# Binder Side Chains on the Helical Face and Loops of an NLR Family Protein

The surface covered by this binder has two characters. One part is a helical face where greasy side chains sit among basic ones; the other is a run of loops carrying an exposed tyrosine and an acidic residue. It belongs to NLR family, CARD domain-containing 3, from Jimgerdemannia flammicorona, and the sequence shown may be a single domain of that protein. The structures and effects described here are likely, but they are unverified predictions from a computer model, not measurements.

Target sequence: MCSSVDNCIGEKGAIALADVLKMNTGLQNLNLEWNGVGEKGVIALADALKTNTGLQNLNLDYNGVGKKGVIALAEARIANKICL

Starting binder, a 93-residue minibinder: EPEKEALLRIIDKKDKDTGRSKIFSGILSEDGKTYTFTFKSGDTLTLEAKDFEPIEPNVLKYKKPDKIDEIIDGDEIIKNEDIDEIEIYEIPQ

This is the structural model for those sequences.
Amino acid sequence: MCSSVDNCIGEKGAIALADVLKMNTGLQNLNLEWNGVGEKGVIALADALKTNTGLQNLNLDYNGVGKKGVIALAEARIANKICL
Amino acid sequence: EPEKEALLRIIDKKDKDTGRSKIFSGILSEDGKTYTFTFKSGDTLTLEAKDFEPIEPNVLKYKKPDKIDEIIDGDEIIKNEDIDEIEIYEIPQ
């Protein structure tokens, strides 16, 4: 569980970050471990990864990814190989 | 034939409905008999494909949880007692 809700980016924060990633290709490593990303946040991130070719590593451990989130990540990986 | 890619999802017993899980990428062997997943540390986990049952298109559930004493990912150890489910999501080709 996220040990401090005040320090987690949350689902809405993750969606906003996904929007940034669509525009910013300089970031190579992103660790979102224990950030309350949630299923919708993961889906948004996965969608961004279909076009972001700069990100090399993404850690989404312990974030409530959900089944739909994992499917979205699998589909994004076809479009753009990223290390999970 | 190219090796099939897959994602491994390990679901924690304490957070199963919140989806607190670890996700790893891996490959189904050419002979279709084993999945090998590589963790961020470089450690690997090899599971037999026959120990999974399909539950949805491209989604398989591990049916032998007691076969795994622990999963080691560098300094992190996930003991069997903490694992709720292990699922594989095959990446469509």

On the target, the helical face comprised Lys67, Val70, Ile71, Leu73, Ala74, Arg77 and Ile78, and the loops included Asp61, Tyr62, Asn63, Val65 and Gly66. The binder's first two strands supplied many of the contacts. Leu7 packed on the helical face, Glu5 formed salt bridges with target Arg77 and Lys81, and Arg20 and Lys22 lay along the loops. From the other end of the binder, Tyr89 and Ile91 also reached the helices.

## Leu7→Trp, Ile23→Tyr and Ile91→Arg

Made together, these three swaps gave a far poorer predicted binder, and the starting design was kept. Leu7 had packed on target Val70, Leu73, Ala74 and Leu84, Ile23 on Val65, and Ile91 on Ala74, Arg77 and Ile78. The model found no dependable placement for the mutant, so its new contacts cannot be read. One likely problem was Arg91, which would bring positive charge towards target Arg77, but the swaps were not separated.

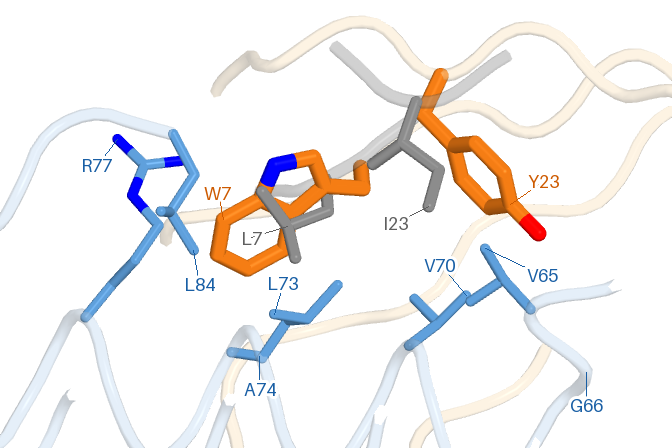
Close-up of Leu7→Trp and Ile23→Tyr, with the old side chains in gray, the new ones in orange and target residues, including Val65, Val70 and Leu73, in blue. Throughout, dashed lines are the polar contacts of just the one model drawn; a bond that most other predictions lack is treated as absent in the text.

## Asp12→Phe

This single swap, on the first strand, was predicted to improve binding, and it was carried forward. Asp12 had made only marginal contact with target Tyr62, whereas Phe12 packed against it. The gain probably came from placing a large aromatic side chain beside another aromatic one. It outweighed the loss of Ile23's contacts with Asp61 and Val65.

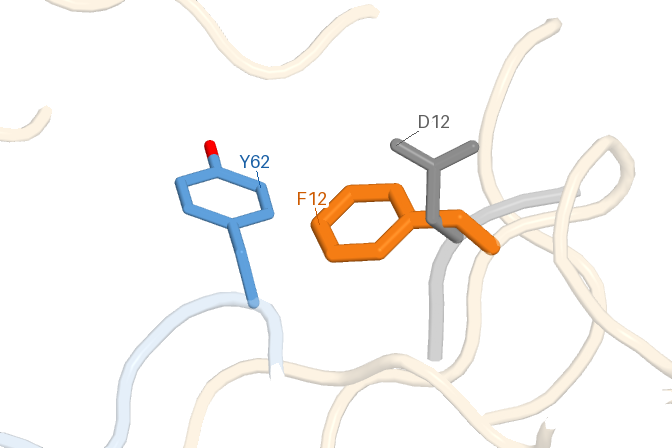
Close-up of Asp12→Phe beside target Tyr62.

## Glu56→Ile

Computed binding was essentially unchanged by this swap on the fifth strand, and Glu56 was retained. Glu56 had formed a salt bridge with target Lys67, while Ile56 only grazed Lys67 and Ile71. In the mutant, the binder's Glu87 formed a salt bridge with Lys67 instead, which may be why losing the original one cost so little.

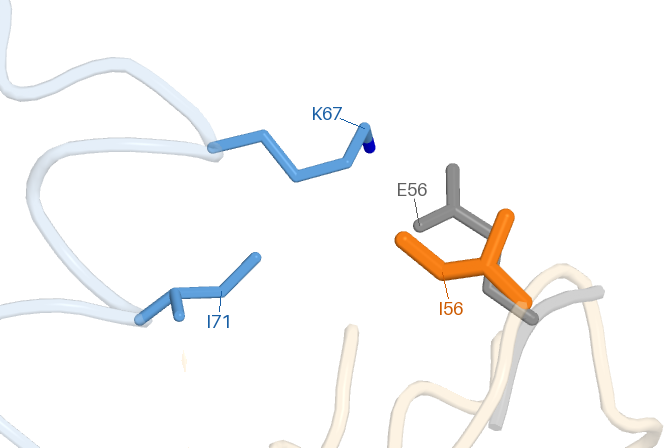
Close-up of Glu56→Ile near target Lys67 and Ile71.

## Arg9→Ala, Arg20→Tyr and Tyr89→Leu

Computed binding went down with this trio, so none of the swaps was kept. Ala9 lost the packing that Arg9 had made on target Gly66 and Val70. Tyr20 left Trp34, Tyr62 and Asn63 for Val65, Gly66, Lys67 and Val70, and Leu89 kept only Val70 of Tyr89's three partners, Lys67, Val70 and Ile71. The smaller side chains at positions 9 and 89 probably covered less of the target, though no single swap can be blamed.

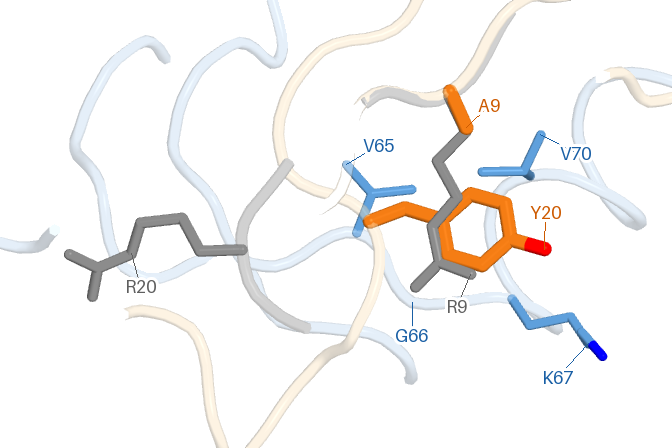
Close-up of Arg20→Tyr and Arg9→Ala near target Val65, Gly66, Lys67 and Val70, with the old binder laid onto the new pose.

## Lys22→Asn and Ile91→Leu

The double mutant was a better predicted binder, and both swaps were carried forward. Lys22 had packed on target Asp61 and Tyr62 and formed a salt bridge with Asp61. Asn22 kept the packing but exchanged the salt bridge for a side-chain hydrogen bond to the backbone of Tyr62. Leu91 packed on Ala74, Arg77 and Ile78, regaining a contact with Arg77 that Ile91 had lost. Either change could have helped; the pair does not show which one did.

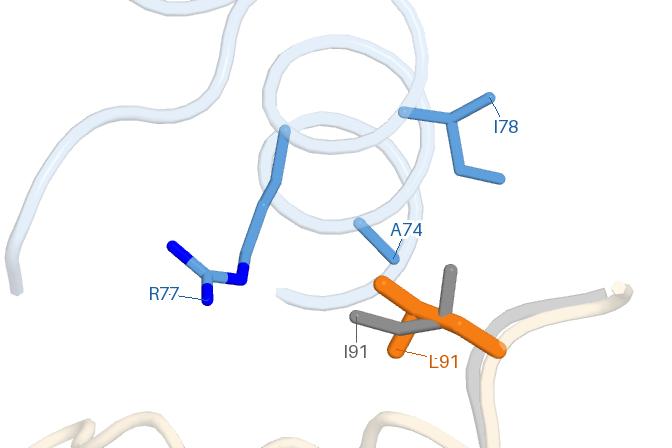
Close-up of Ile91→Leu near target Ala74, Arg77 and Ile78.

## Tyr89→Ile

Alone, this swap on the last strand was predicted to impair binding severely, and Tyr89 stayed. Tyr89 had packed on target Lys67, Val70 and Ile71. No reliable placement emerged for the mutant, so the cause is uncertain, but isoleucine lacks the aromatic ring that had covered this patch.

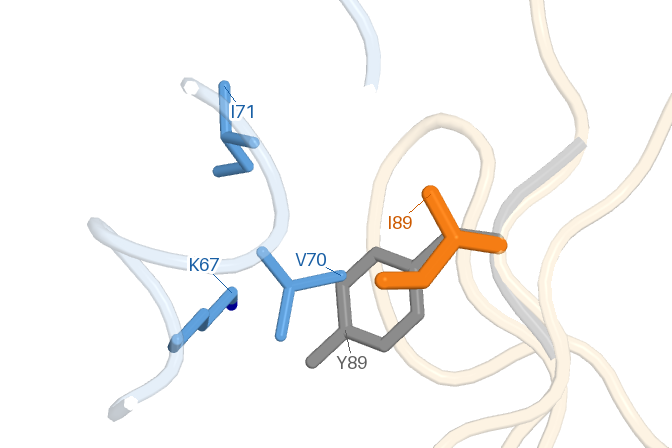
Close-up of Tyr89→Ile near target Lys67, Val70 and Ile71, with the mutant laid onto the earlier design's pose.

## Glu5→Arg, Leu7→Lys and Thr38→Ser

This combination was computed to be highly unfavorable, and the best design so far was unchanged. Glu5 had formed salt bridges with target Arg77 and Lys81, Leu7 had packed on Leu73, Ala74 and Leu84, and Thr38 had no steady contact. The mutant's pose could not be trusted. Still, Arg5 would replace attraction with repulsion beside two basic residues, a plausible contributor among three unseparated swaps.

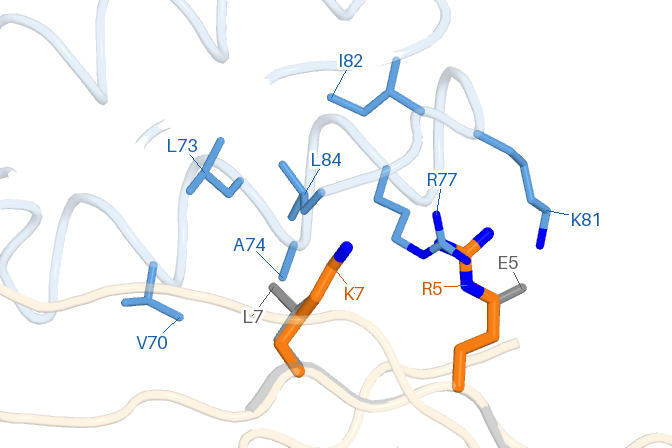
Close-up of Leu7→Lys and Glu5→Arg near target Leu73, Ala74, Arg77 and Lys81, with the mutant laid onto the earlier design's pose.

## Ile23→Val

Shortening this second-strand side chain gave a poorer predicted binder, so Ile23 remained. Ile23 had packed on target Val65 and Leu73; Val23 kept Val65 but lost Leu73. The smaller side chain probably filled the greasy contact less well. The binder's Glu76 also lost its packing on Tyr62.

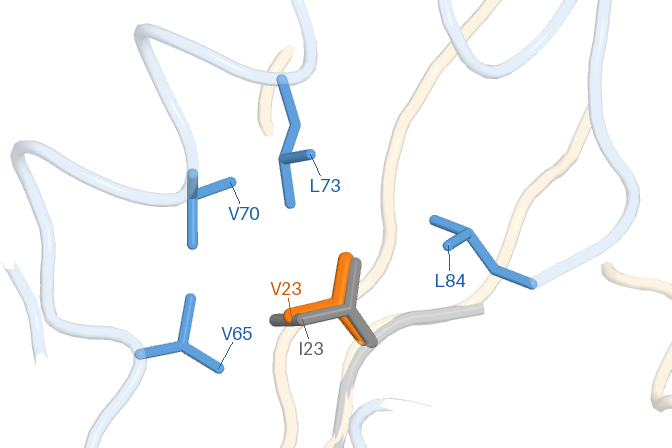
Close-up of Ile23→Val near target Val65, Val70, Leu73 and Leu84.

## Asn22→Arg, Lys40→Leu and Tyr89→Ile

Predicted binding fell sharply with these three swaps, and all were dropped. Asn22 had held the backbone of target Tyr62, Lys40 had packed on Asn59 and paired with Asp61, and Tyr89 had covered Lys67, Val70 and Ile71. No new contacts could be read with confidence. Tyr89→Ile had already been severely unfavorable alone and could account for the result, leaving the other two swaps unjudged.

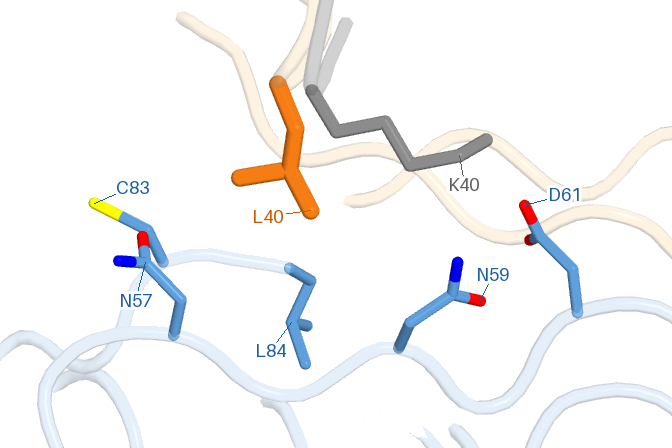
Close-up of Lys40→Leu near target Asn59, Asp61 and Leu84.

## Gly19→Asp, Asp75→Asn and Glu76→Arg

Computed binding went up for this triple mutant, which became the best design so far. The clearest change was at position 76. Glu76 had touched target Tyr62 while sitting close to the like-charged Asp61; Arg76 kept the contacts with Tyr62 and formed a salt bridge with Asp61. Replacing repulsion with attraction probably helped, even though Lys40 lost its own salt bridge with Asp61. Position 19 stayed marginal and position 75 had no steady contact, but neither swap was tested separately.

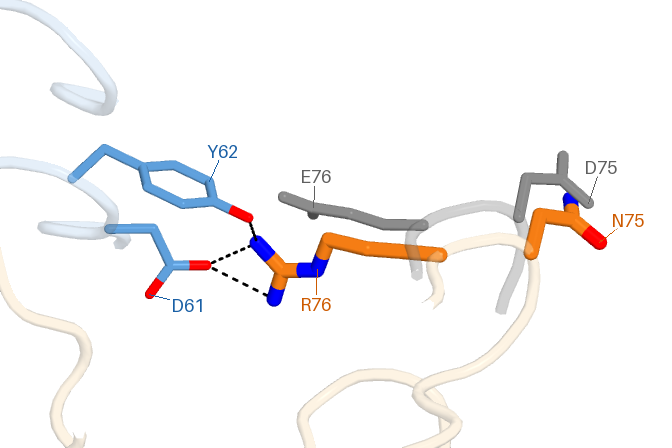
Close-up of Glu76→Arg and Asp75→Asn near target Asp61 and Tyr62.

## Glu5→Lys, Arg20→Phe and Pro92→Val

Together, these swaps were predicted to impair binding, and none was adopted. Lys5 lost both of Glu5's salt bridges. Phe20 still packed on target Trp34 and Tyr62, but it lost Arg20's side-chain hydrogen bonds to the backbones of Cys2 and Tyr62. Val92 made only slight contact with Ile78, on which Pro92 had packed. Lost charge pairing and polar contacts may both have mattered; their shares are unknown.

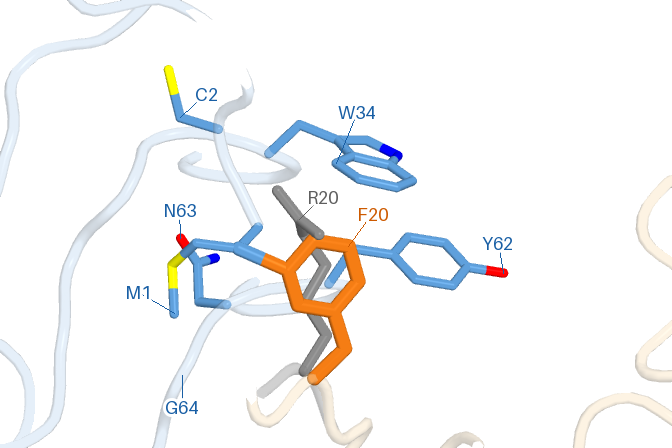
Close-up of Arg20→Phe near target Cys2, Trp34, Tyr62 and Asn63.

## Asn22→Glu

This lone swap was computed to be highly unfavorable, and Asn22 was kept. Glu22 still packed on target Asp61 and Tyr62, but it lost the hydrogen bond to Tyr62's backbone, making one to that residue's side chain instead. It also brought a second negative charge close to Asp61, a likely source of repulsion. Phe12 lost its packing on Tyr62 as well.

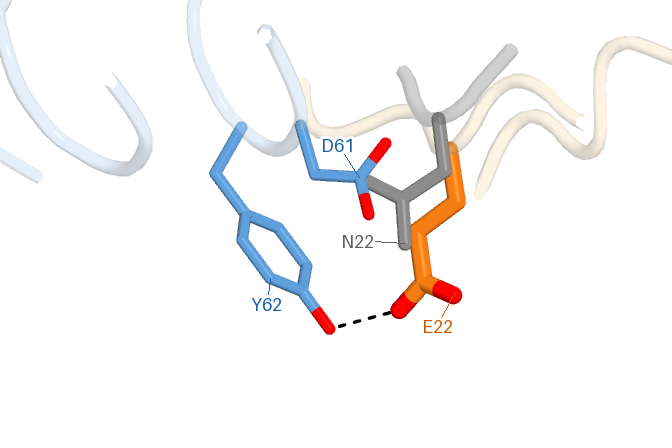
Close-up of Asn22→Glu near target Asp61 and Tyr62.

## Asn22→Arg and Ile78→Asp

The pair, both in the binder, made a far poorer predicted binder and was not carried forward. Arg22 exchanged Asn22's hydrogen bond to the backbone of target Tyr62 for a salt bridge with Asp61. The binder's Ile78 had only brushed Tyr62, while Asp78 packed on it and formed a hydrogen bond. Ile23 lost its packing on Val65, but the contacts do not clearly explain so large a drop.

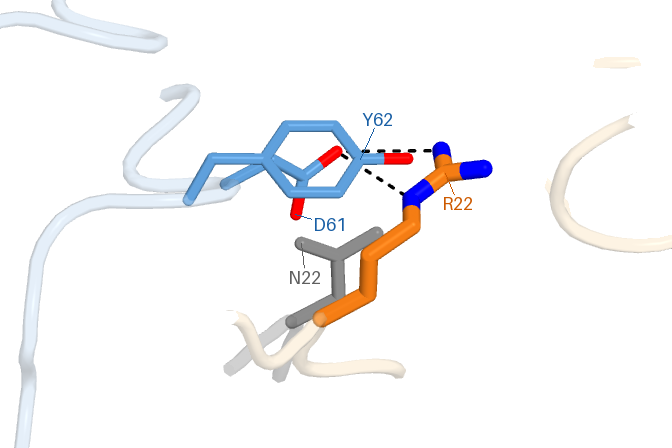
Close-up of Asn22→Arg near target Asp61 and Tyr62.

## Arg9→Leu and Arg20→Ile

Binding was predicted to be severely impaired by this double swap, and both arginines stayed. Arg9 had packed on target Gly66 and Val70. Arg20 had packed on Trp34, Tyr62 and Asn63 and formed hydrogen bonds to the backbones of Cys2 and Tyr62. The model gave no trustworthy pose, but isoleucine's side chain cannot form such hydrogen bonds, a probable part of the loss.

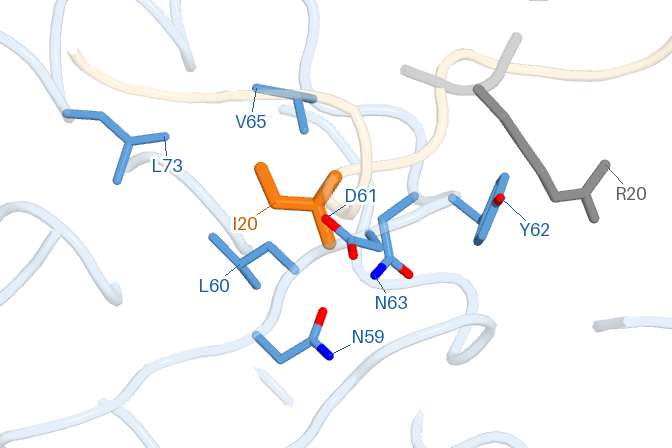
Close-up of Arg20→Ile near target Tyr62, Asn63 and Val65, with the mutant laid onto the earlier design's pose.

## Arg9→His

On its own, this swap left computed binding about level, and Arg9 was retained. His9 still packed on target Val70 but lost Gly66. Elsewhere, Ser21 gained hydrogen bonds to the backbones of Asn63 and Val65, while Tyr89 lost its packing on Lys67. These gains and losses may have roughly balanced.

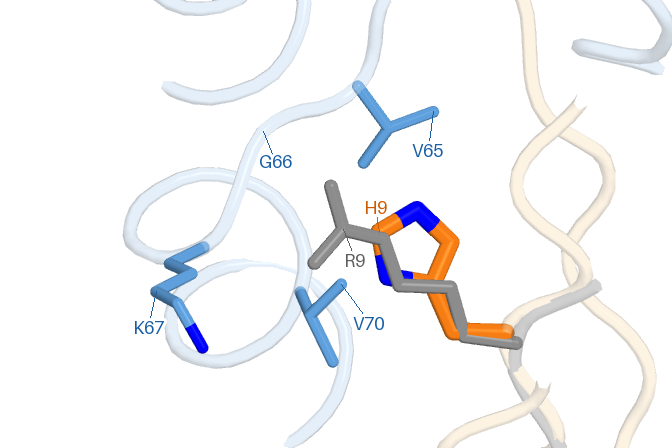
Close-up of Arg9→His near target Val65, Gly66, Lys67 and Val70.

## Asn22→Leu

The leucine mutant was a poorer predicted binder, and Asn22 was kept. Leu22 still packed on target Asp61 and Tyr62, but its nonpolar side chain could not form the hydrogen bond to Tyr62's backbone, which probably contributed to the decline. Arg20 also lost its hydrogen bond to that backbone.

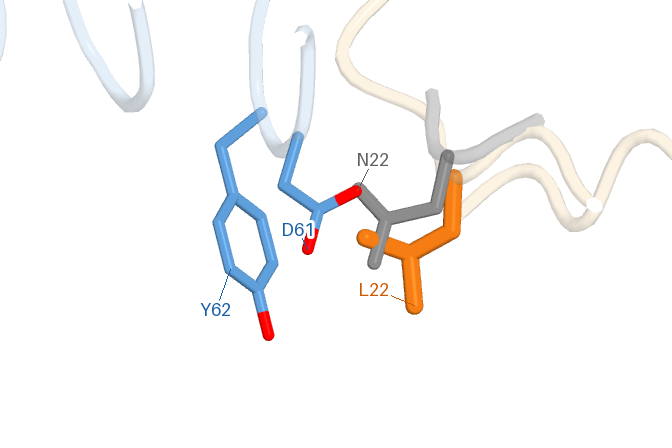
Close-up of Asn22→Leu near target Asp61 and Tyr62.

## The final design

The overall best was the mutant that added Gly19→Asp, Asp75→Asn and Glu76→Arg to the earlier Asp12→Phe, Lys22→Asn and Ile91→Leu. It was a far better predicted binder than the starting design, with a confidently modelled interface.

Final binder: EPEKEALLRIIFKKDKDTDRSNIFSGILSEDGKTYTFTFKSGDTLTLEAKDFEPIEPNVLKYKKPDKIDEIIDGNRIIKNEDIDEIEIYELPQ

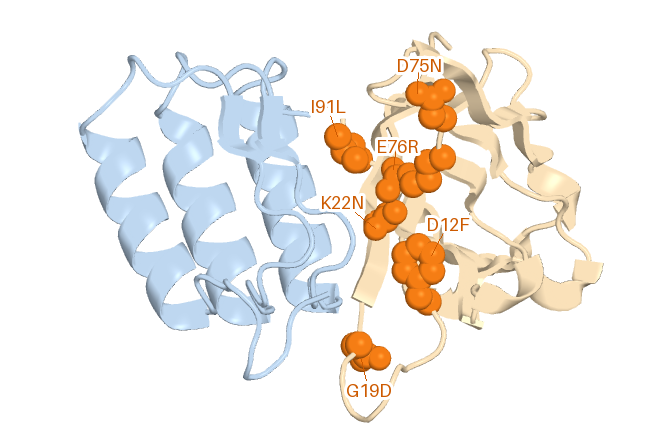
The whole final complex, with the target in pale blue, the binder in pale orange and the side chains that differ from the start as orange spheres.

## What this target wants from a binder

On the helical face, the predictions favored a large aromatic side chain at position 89, over target Lys67, Val70 and Ile71; Tyr89→Ile alone was severely unfavorable. They also favored greasy side chains at positions 7, 23 and 91. The evidence was direct for Ile23, where even valine was worse, but positions 7 and 91 were changed only in combinations. An acid at position 5 suited target Arg77 and Lys81, and both mutants carrying a basic residue there declined, again alongside other swaps.

Around the loops, the predictions favored an aromatic residue at position 12 against target Tyr62 and a compact, polar asparagine at position 22. Glutamate and leucine were each worse at position 22 when tested alone, while arginine fell only in company. Arginine at position 20 appeared valuable for its polar contacts, since every mutant lacking it declined, though never in isolation. Arginine at position 76 suited Asp61, with its share of the gain unproven.

Two positions looked more tolerant: Glu56→Ile and Arg9→His changed little, although smaller or greasier choices at position 9 appeared in mutants that declined. Overall, the predictions favored avoiding added negative charge beside Asp61, positive charge beside Arg77 and Lys81, and any trimming of the side chains that cover the helical face.